# Minibinder variants against a PadR family transcriptional regulator

The target was a PadR family transcriptional regulator from Eubacteriales.

Target sequence: MPKKSMENLTESMLYVLMAFHCRPMCGIEVAAFLDTLTKGRVQMGPATLYTILGKFEKEHYLQEIHVEGRKRTYRITERGELAYAQELERLRTCLADAQRLPPPAIPQPESPVTDPTPTPTHAPA

Starting binder sequence: GMSEREALAKFMKDLADLFGMLLDQGSGRLERAANTMMNIFYAAKGLDEARAMIRRVARKNGLDKEFKDFERKLDQ

Backbone model:
Amino acid sequence: MPKKSMENLTESMLYVLMAFHCRPMCGIEVAAFLDTLTKGRVQMGPATLYTILGKFEKEHYLQEIHVEGRKRTYRITERGELAYAQELERLRTCLADAQRLPPPAIPQPESPVTDPTPTPTHAPA
Amino acid sequence: GMSEREALAKFMKDLADLFGMLLDQGSGRLERAANTMMNIFYAAKGLDEARAMIRRVARKNGLDKEFKDFERKLDQ
Repeated sequence: MPKKSMENLTESMLYVLMAFHCRPMCGIEVAAFLDTLTKGRVQMGPATLYTILGKFEKEHYLQEIHVEGRKRTYRITERGELAYAQELERLRTCLADAQRLPPPAIPQPESPVTDPTPTPTHAPA
Repeated sequence: GMSEREALAKFMKDLADLFGMLLDQGSGRLERAANTMMNIFYAAKGLDEARAMIRRVARKNGLDKEFKDFERKLDQ
């Protein structure tokens, strides 16, 4: 979880915005949606998700549109859509930078001498 | 006083604050306690039952002070 700054979203926060990018939901629906979307990789306990929803409402990334007892349904706001898009762009840039790296250096064989005898021996296990 | 709907909303807001504090400590045990408390909240028949059952979970996990602070906020 981020402390006080919303400059960078945590992975969980990004995935919560991703769910709301698709449609309005309550917390149980978000958890089920993400479990299905990520094939179980992104799993949030109910307390963690509840805390994220509260923070997003306070930051105006989500807006409550319906309350039924203990279930609150939210929609993503324009501000939330912008935060989502900005985080995706940040991640895309990071990936692009990583993809421009040269391959790791491989030790060069020594100069072209008459052929060294054998190929390196079998490495032991 | 506070309407039933307003009391529920306040309980939920104050519960979110408690969970935030517990989860910020980074402990798996405290995360499990918070998840148990949230499940109790969803299943309880009313706020008095939820409060009593959550208090029991807090005591079992050494969170008496944190829960007392939560109750103080609720009773404002």

All structures and outcomes described here were predicted computationally, and none was tested by experiment.

## Around target Arg70 and Ala47

The first round changed phenylalanine 41 to isoleucine in the binder's second helix, and computed binding went down. Phe41 had rested against Arg70, in a target loop, and shared a backbone hydrogen bond with it. The variant could not be placed reliably on the target, so its contacts were unknown. A flat ring may suit the long arginine side chain better than a short, branched group. The starting design remained the reference, the design against which the next change was made and judged.

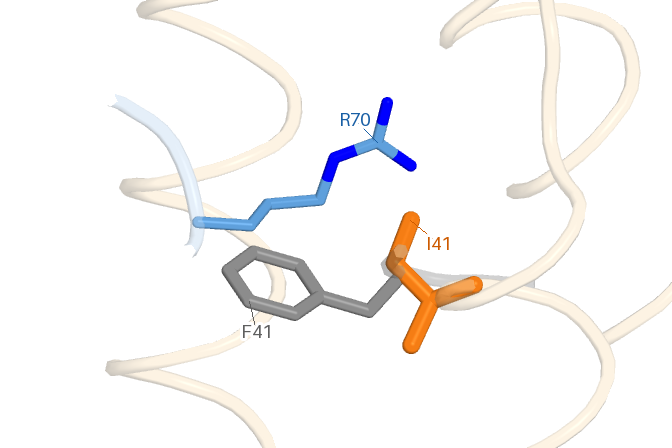
Phenylalanine 41 to isoleucine beside target Arg70, with the old side chain in gray, the new one in orange and the target in blue. Only one of the repeated predictions is pictured each time, with dashes for its possible hydrogen bonds; only those that persist from model to model count as bonds in the text.

Changing asparagine 35 to aspartate, also in the second helix, was predicted to weaken binding. Asn35 had sat against target Gly45 and Pro46 and hydrogen bonded to the backbone of Ala47, where a target helix begins. No dependable binding arrangement emerged for the variant. Aspartate has nearly the same shape, so its negative charge or the loss of the amide's hydrogen bond donor was the likely cause. Asn35 stayed.

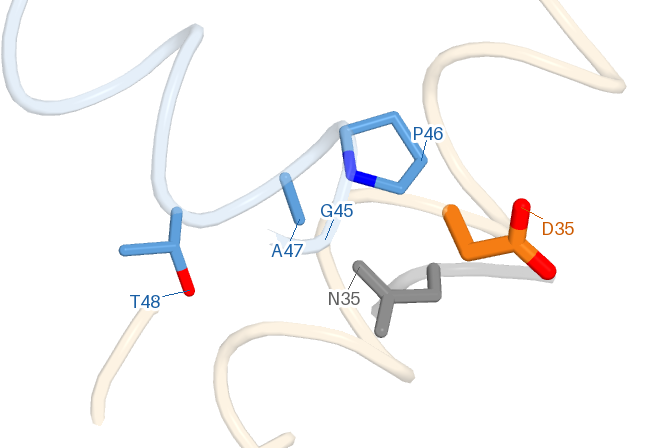
Asparagine 35 to aspartate, laid onto the earlier design's pose, with target Gly45, Pro46, Ala47 and Thr48.

In round three, leucine 8 to tryptophan in the binder's first helix sent computed binding down. Leu8 had lain against target Gly69 and Arg70, whereas the variant's position on the target was uncertain. The large, rigid indole may have been hard to accommodate beside that loop, and the change was dropped.

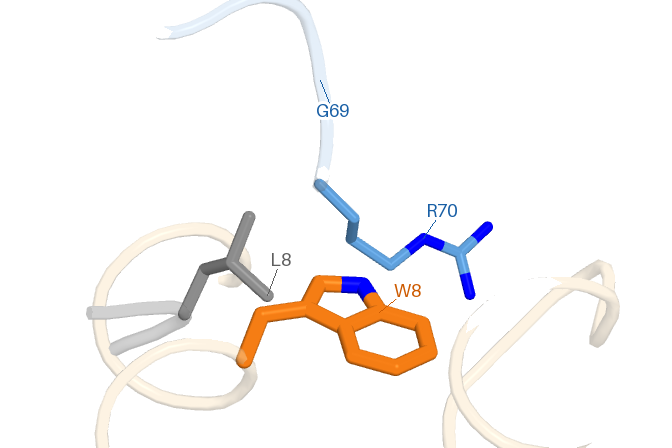
Leucine 8 to tryptophan, with target Gly69 and Arg70.

Further along the first helix, phenylalanine 19 to leucine was predicted to strengthen binding. Phe19 had touched target Ala47 and Tyr50, while Leu19 kept only the contact with Ala47. The contacts alone did not explain the gain, although a smaller hydrophobic side chain may have let the binder settle more comfortably against the target helix. This variant became the reference.

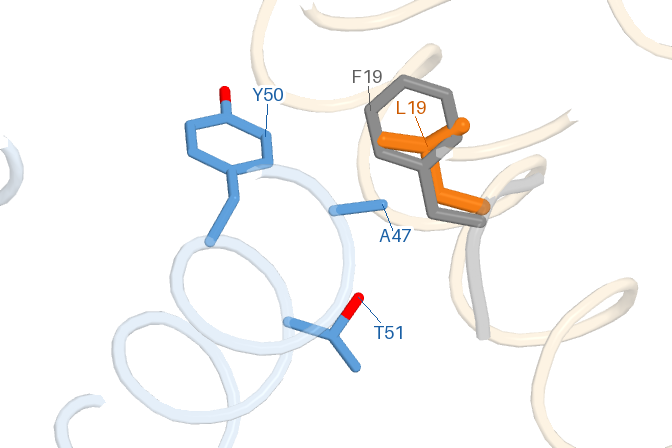
Phenylalanine 19 to leucine, with target Ala47, Tyr50 and Thr51.

## The end of the binder's second helix and the adjoining loop

With tyrosine 42 to methionine in the second helix, computed binding went up. Tyr42 had engaged target Arg70 only through a backbone hydrogen bond. Met42 kept that bond and also packed against the arginine, and elsewhere binder Leu19 came into contact with target Tyr50. Flexible methionine could plausibly follow the nonpolar stem of the arginine more closely than tyrosine did. The new reference carried both Leu19 and Met42.

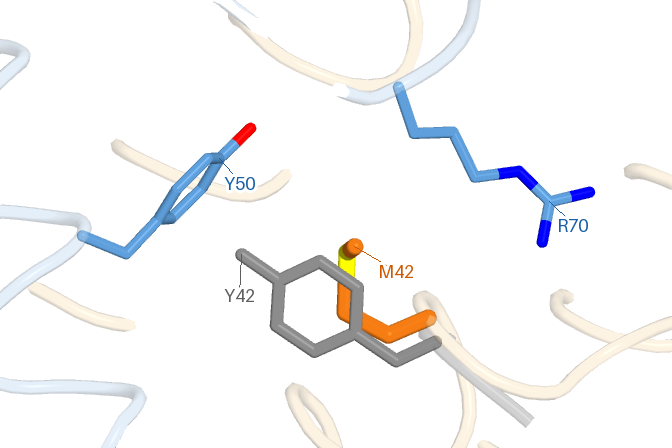
Tyrosine 42 to methionine, with target Tyr50 and Arg70.

Round six changed the neighbouring phenylalanine 41 to glutamate, which was predicted to weaken binding greatly. Phe41 had provided packing and a backbone hydrogen bond at target Arg70, and the variant gave no trustworthy complex to compare. Glutamate can pair with arginine, but opposite charge was evidently not enough here. Together with the isoleucine result, this suggested a need for the broad nonpolar face of the ring. Phe41 was retained.

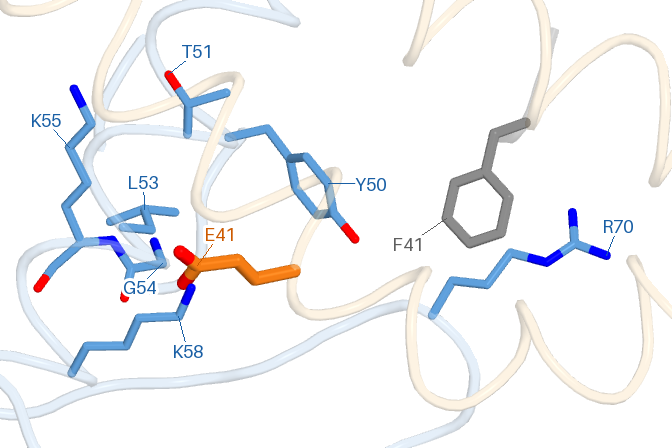
Phenylalanine 41 to glutamate, laid onto the earlier design's pose, with target residues including Tyr50, Lys55, Lys58 and Arg70.

In the binder loop after the second helix, lysine 45 to isoleucine drove computed binding sharply down. Lys45 had only grazed target Arg70, yet the variant had no well-defined placement on the target. So faint a contact did not account for the loss. One possibility was that a hydrophobic, beta-branched residue disturbed the loop, where the adjacent Ala44 formed a backbone hydrogen bond with target Arg70. The reference kept its lysine.

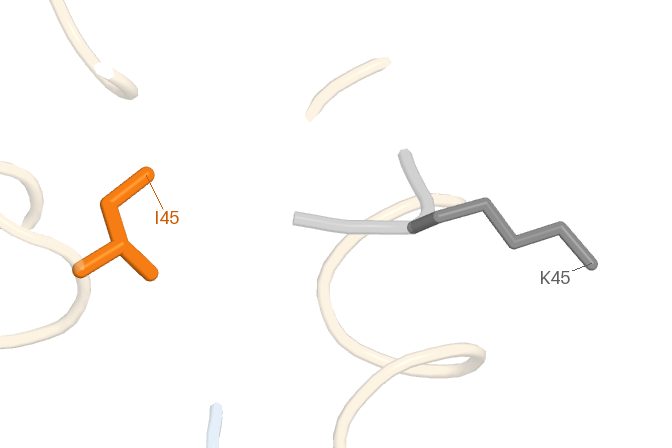
Lysine 45 to isoleucine, laid onto the earlier design's pose, with no target residue near enough to be drawn.

## The face of the binder's first helix

Changing leucine 19 to tryptophan in round eight was predicted to weaken binding by a wide margin. Leu19 had been nestled against target Ala47 and Tyr50, and with tryptophan the complex became too uncertain to interpret. Leucine had now ranked above both phenylalanine and tryptophan, which pointed to limited room against this part of the target helix. Leu19 was carried forward.

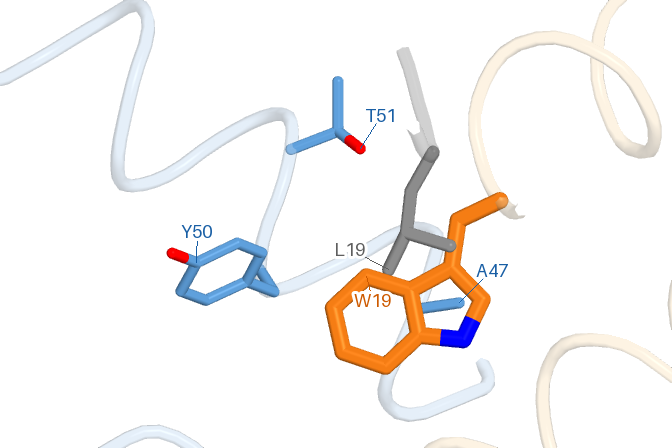
Leucine 19 to tryptophan, with target Ala47, Tyr50 and Thr51.

Next came leucine 8 to tyrosine, and computed binding went down. Tyr8 still packed against target Arg70 and added a hydrogen bond to it, but gave up the contact with Gly69. Further along the helix, binder Met12 lost its backbone hydrogen bond to target Tyr50 and its packing against Arg72, and binder Ala16 came away from Tyr50. The aromatic ring may have shifted the helix, costing more than the new bond supplied. The change was not kept.

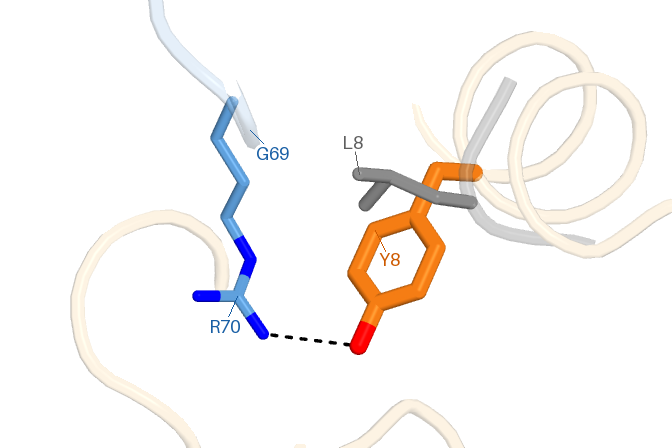
Leucine 8 to tyrosine, with target Gly69 and Arg70.

## Along the target helix that begins at Pro46

Round ten changed asparagine 35 to valine in the binder's second helix, and computed binding went down steeply. Asn35 had reached the backbone of target Ala47 while lying against Gly45 and Pro46, but the variant could not be positioned with any certainty. Backbone groups at the start of a helix often lack hydrogen bond partners, and a valine side chain cannot provide one, which probably contributed to the loss. The reference was unchanged.

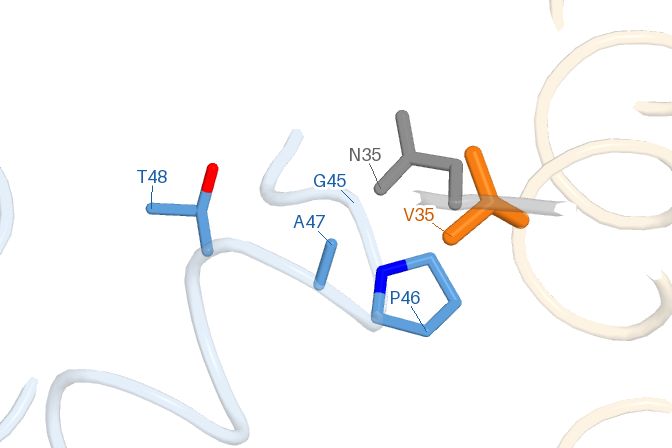
Asparagine 35 to valine, with target Gly45, Pro46, Ala47 and Thr48.

Changing aspartate 24 to glutamine in the binder's first helix left computed binding about the same. Asp24 had made only glancing contact with target Lys55, and Gln24 had no consistent partner on the target. Any attraction between the aspartate and the lysine therefore seemed to contribute little, as is common for loose charge pairs exposed to water. The reference kept Asp24.

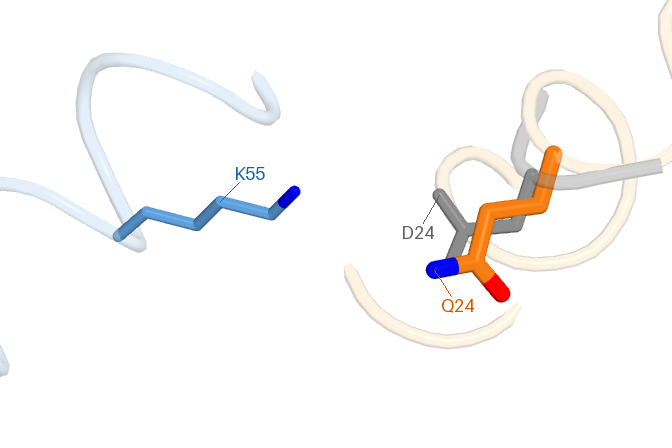
Aspartate 24 to glutamine, with target Lys55.

In round twelve, asparagine 35 to leucine was predicted to weaken binding severely. The asparagine's contacts with target Gly45, Pro46 and Ala47 gave way to a complex with no reliable geometry. Leucine resembles asparagine in size and branching but is nonpolar, so the result suggested that filling the space could not replace the amide and its hydrogen bond. The variant was set aside.

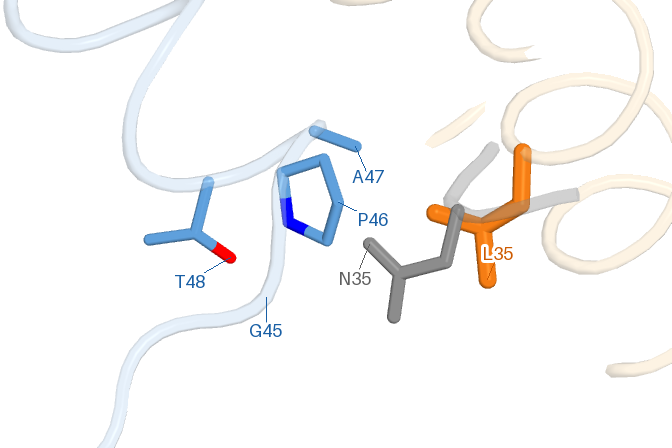
Asparagine 35 to leucine, with target Gly45, Pro46, Ala47 and Thr48.

At the same binder position, asparagine 35 to isoleucine took computed binding far down. Isoleucine had no side-chain group to bond with the backbone of target Ala47, and again no credible arrangement was obtained. Valine, leucine, isoleucine and aspartate had all ranked below asparagine, consistent with a site that preferred a small, neutral side chain able to form hydrogen bonds. Asn35 remained in the reference.

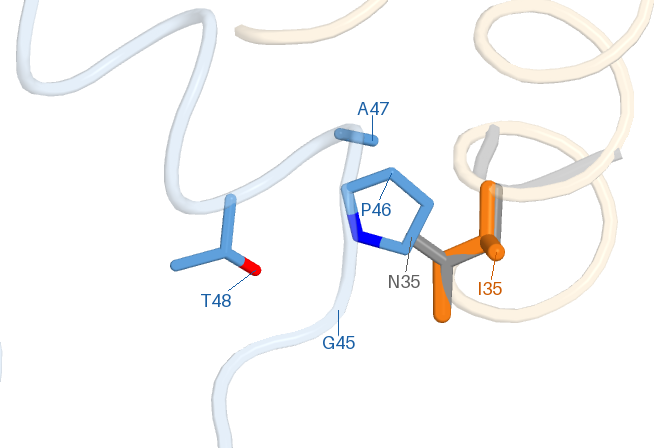
Asparagine 35 to isoleucine, laid onto the earlier design's pose, with target Gly45, Pro46, Ala47 and Thr48.

## The target's Arg70 loop and Tyr50

Round fourteen changed alanine 44 to methionine in the binder loop and was predicted to weaken binding greatly. Ala44 had formed a backbone hydrogen bond with target Arg70, whereas Met44 only brushed that residue. Binder Leu19 also lost contact with target Tyr50. A backbone bond depends on close approach, and the longer side chain may have pushed the loop away or altered its shape. Ala44 was kept.

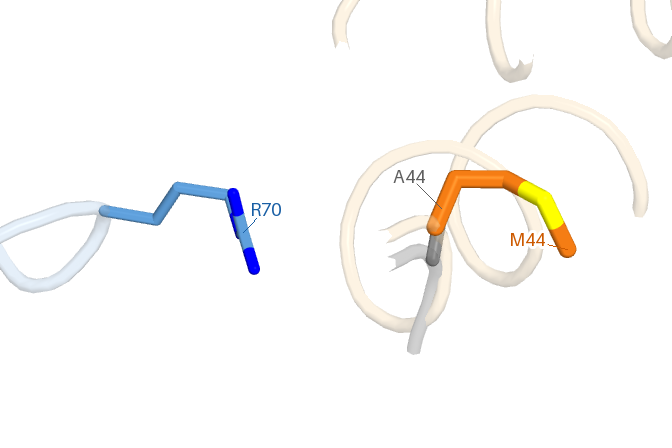
Alanine 44 to methionine, with target Arg70.

Computed binding held roughly level with leucine 8 to threonine in the first helix. Thr8 stayed against target Arg70 but no longer reached Gly69. Packing also lapsed between binder Leu19 and target Tyr50, binder Leu23 and target Thr51, and binder Met38 and target Ala47. These losses were not reflected in the outcome, suggesting that those particular contacts were marginal. With no clear gain, Leu8 stayed.

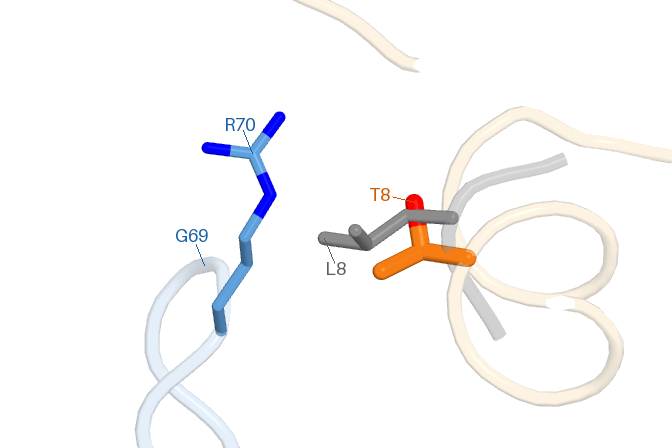
Leucine 8 to threonine, with target Gly69 and Arg70.

In round sixteen, alanine 16 to glutamine in the first helix was predicted to strengthen binding. Ala16 had rested against target Tyr50, and Gln16 instead hydrogen bonded to that residue's backbone. Binder Met12 lost its own backbone hydrogen bond to Tyr50, binder Leu19 and Leu23 lost packing against target Tyr50 and Thr51 respectively, and binder Lys13 came close to the similarly charged target Arg72. The bond made by the longer, polar residue may have outweighed these costs. Gln16 joined Leu19 and Met42 in the reference.

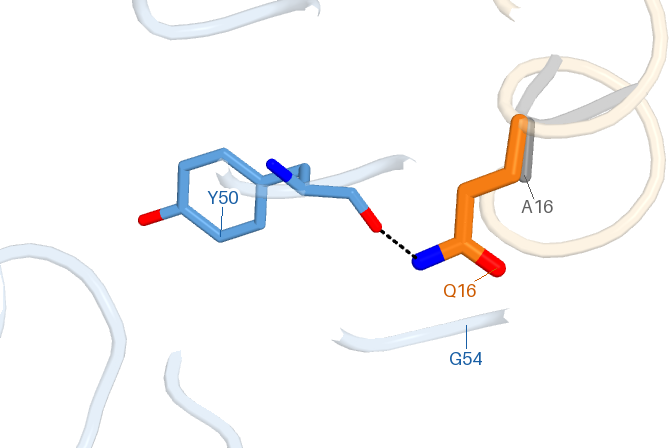
Alanine 16 to glutamine, with target Tyr50 and Gly54.

Against that reference, leucine 8 to asparagine made little difference to computed binding. The leucine's packing against target Gly69 and Arg70 was replaced by a hydrogen bond from Asn8 to Arg70, apparently an even exchange. Like the threonine result, this suggested that the position tolerated small polar residues more readily than large aromatic ones. The change was not adopted.

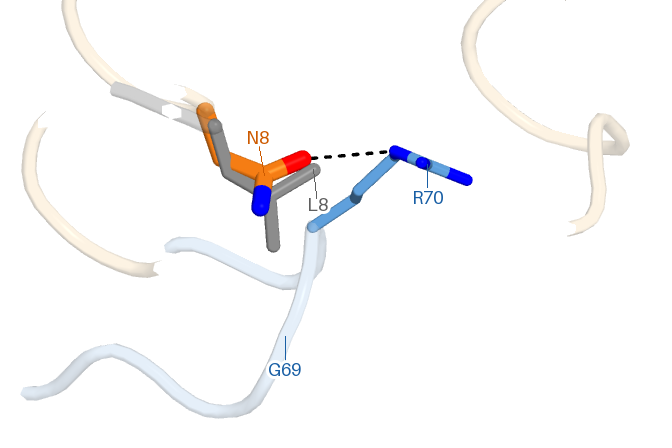
Leucine 8 to asparagine, with target Gly69 and Arg70.

## The interface as a whole

The best design was the reference from round sixteen, combining phenylalanine 19 to leucine, tyrosine 42 to methionine and alanine 16 to glutamine. Its computed binding was far above that of the starting design, and its interface was predicted with confidence.

Final binder sequence: GMSEREALAKFMKDLQDLLGMLLDQGSGRLERAANTMMNIFMAAKGLDEARAMIRRVARKNGLDKEFKDFERKLDQ

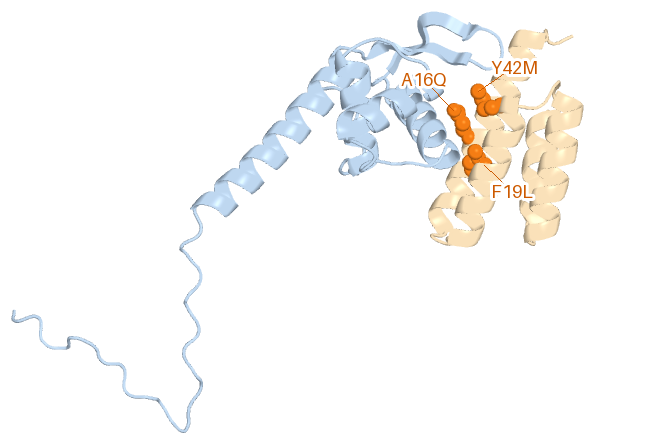
The whole final complex, with the target in pale blue, the binder in pale orange and the side chains that differ from the start as orange spheres.

Several binder residues that were never varied also lay in this interface. Met12 packed against target Tyr50 and Arg72, Leu23 against target Ala47 and Thr48, and Met38 against target Pro46 and Tyr50. Binder Lys13 and Asp17 formed salt bridges with target Glu57 and Lys58 respectively, although Lys13 remained near the positive charge of target Arg72. No round isolated their contributions.

Along the target helix, the predictions favored neutral amides that reached the backbone, flanked by hydrophobic side chains of moderate size. On the binder, that meant asparagine at 35 for target Ala47, glutamine at 16 for target Tyr50, and leucine at 19. Around target Arg70, they favored nonpolar packing combined with backbone hydrogen bonds, supplied by phenylalanine at binder position 41, flexible methionine at 42 and small alanine at 44. Lysine at 45 was preferred to isoleucine despite its slight contact. Binder position 8 accepted leucine, threonine or asparagine, and position 24 accepted aspartate or glutamine.

The predictions argued against bulky aromatic rings at binder positions 8 and 19, aspartate or branched hydrophobic residues at 35, isoleucine or glutamate at 41, and a long side chain such as methionine at 44.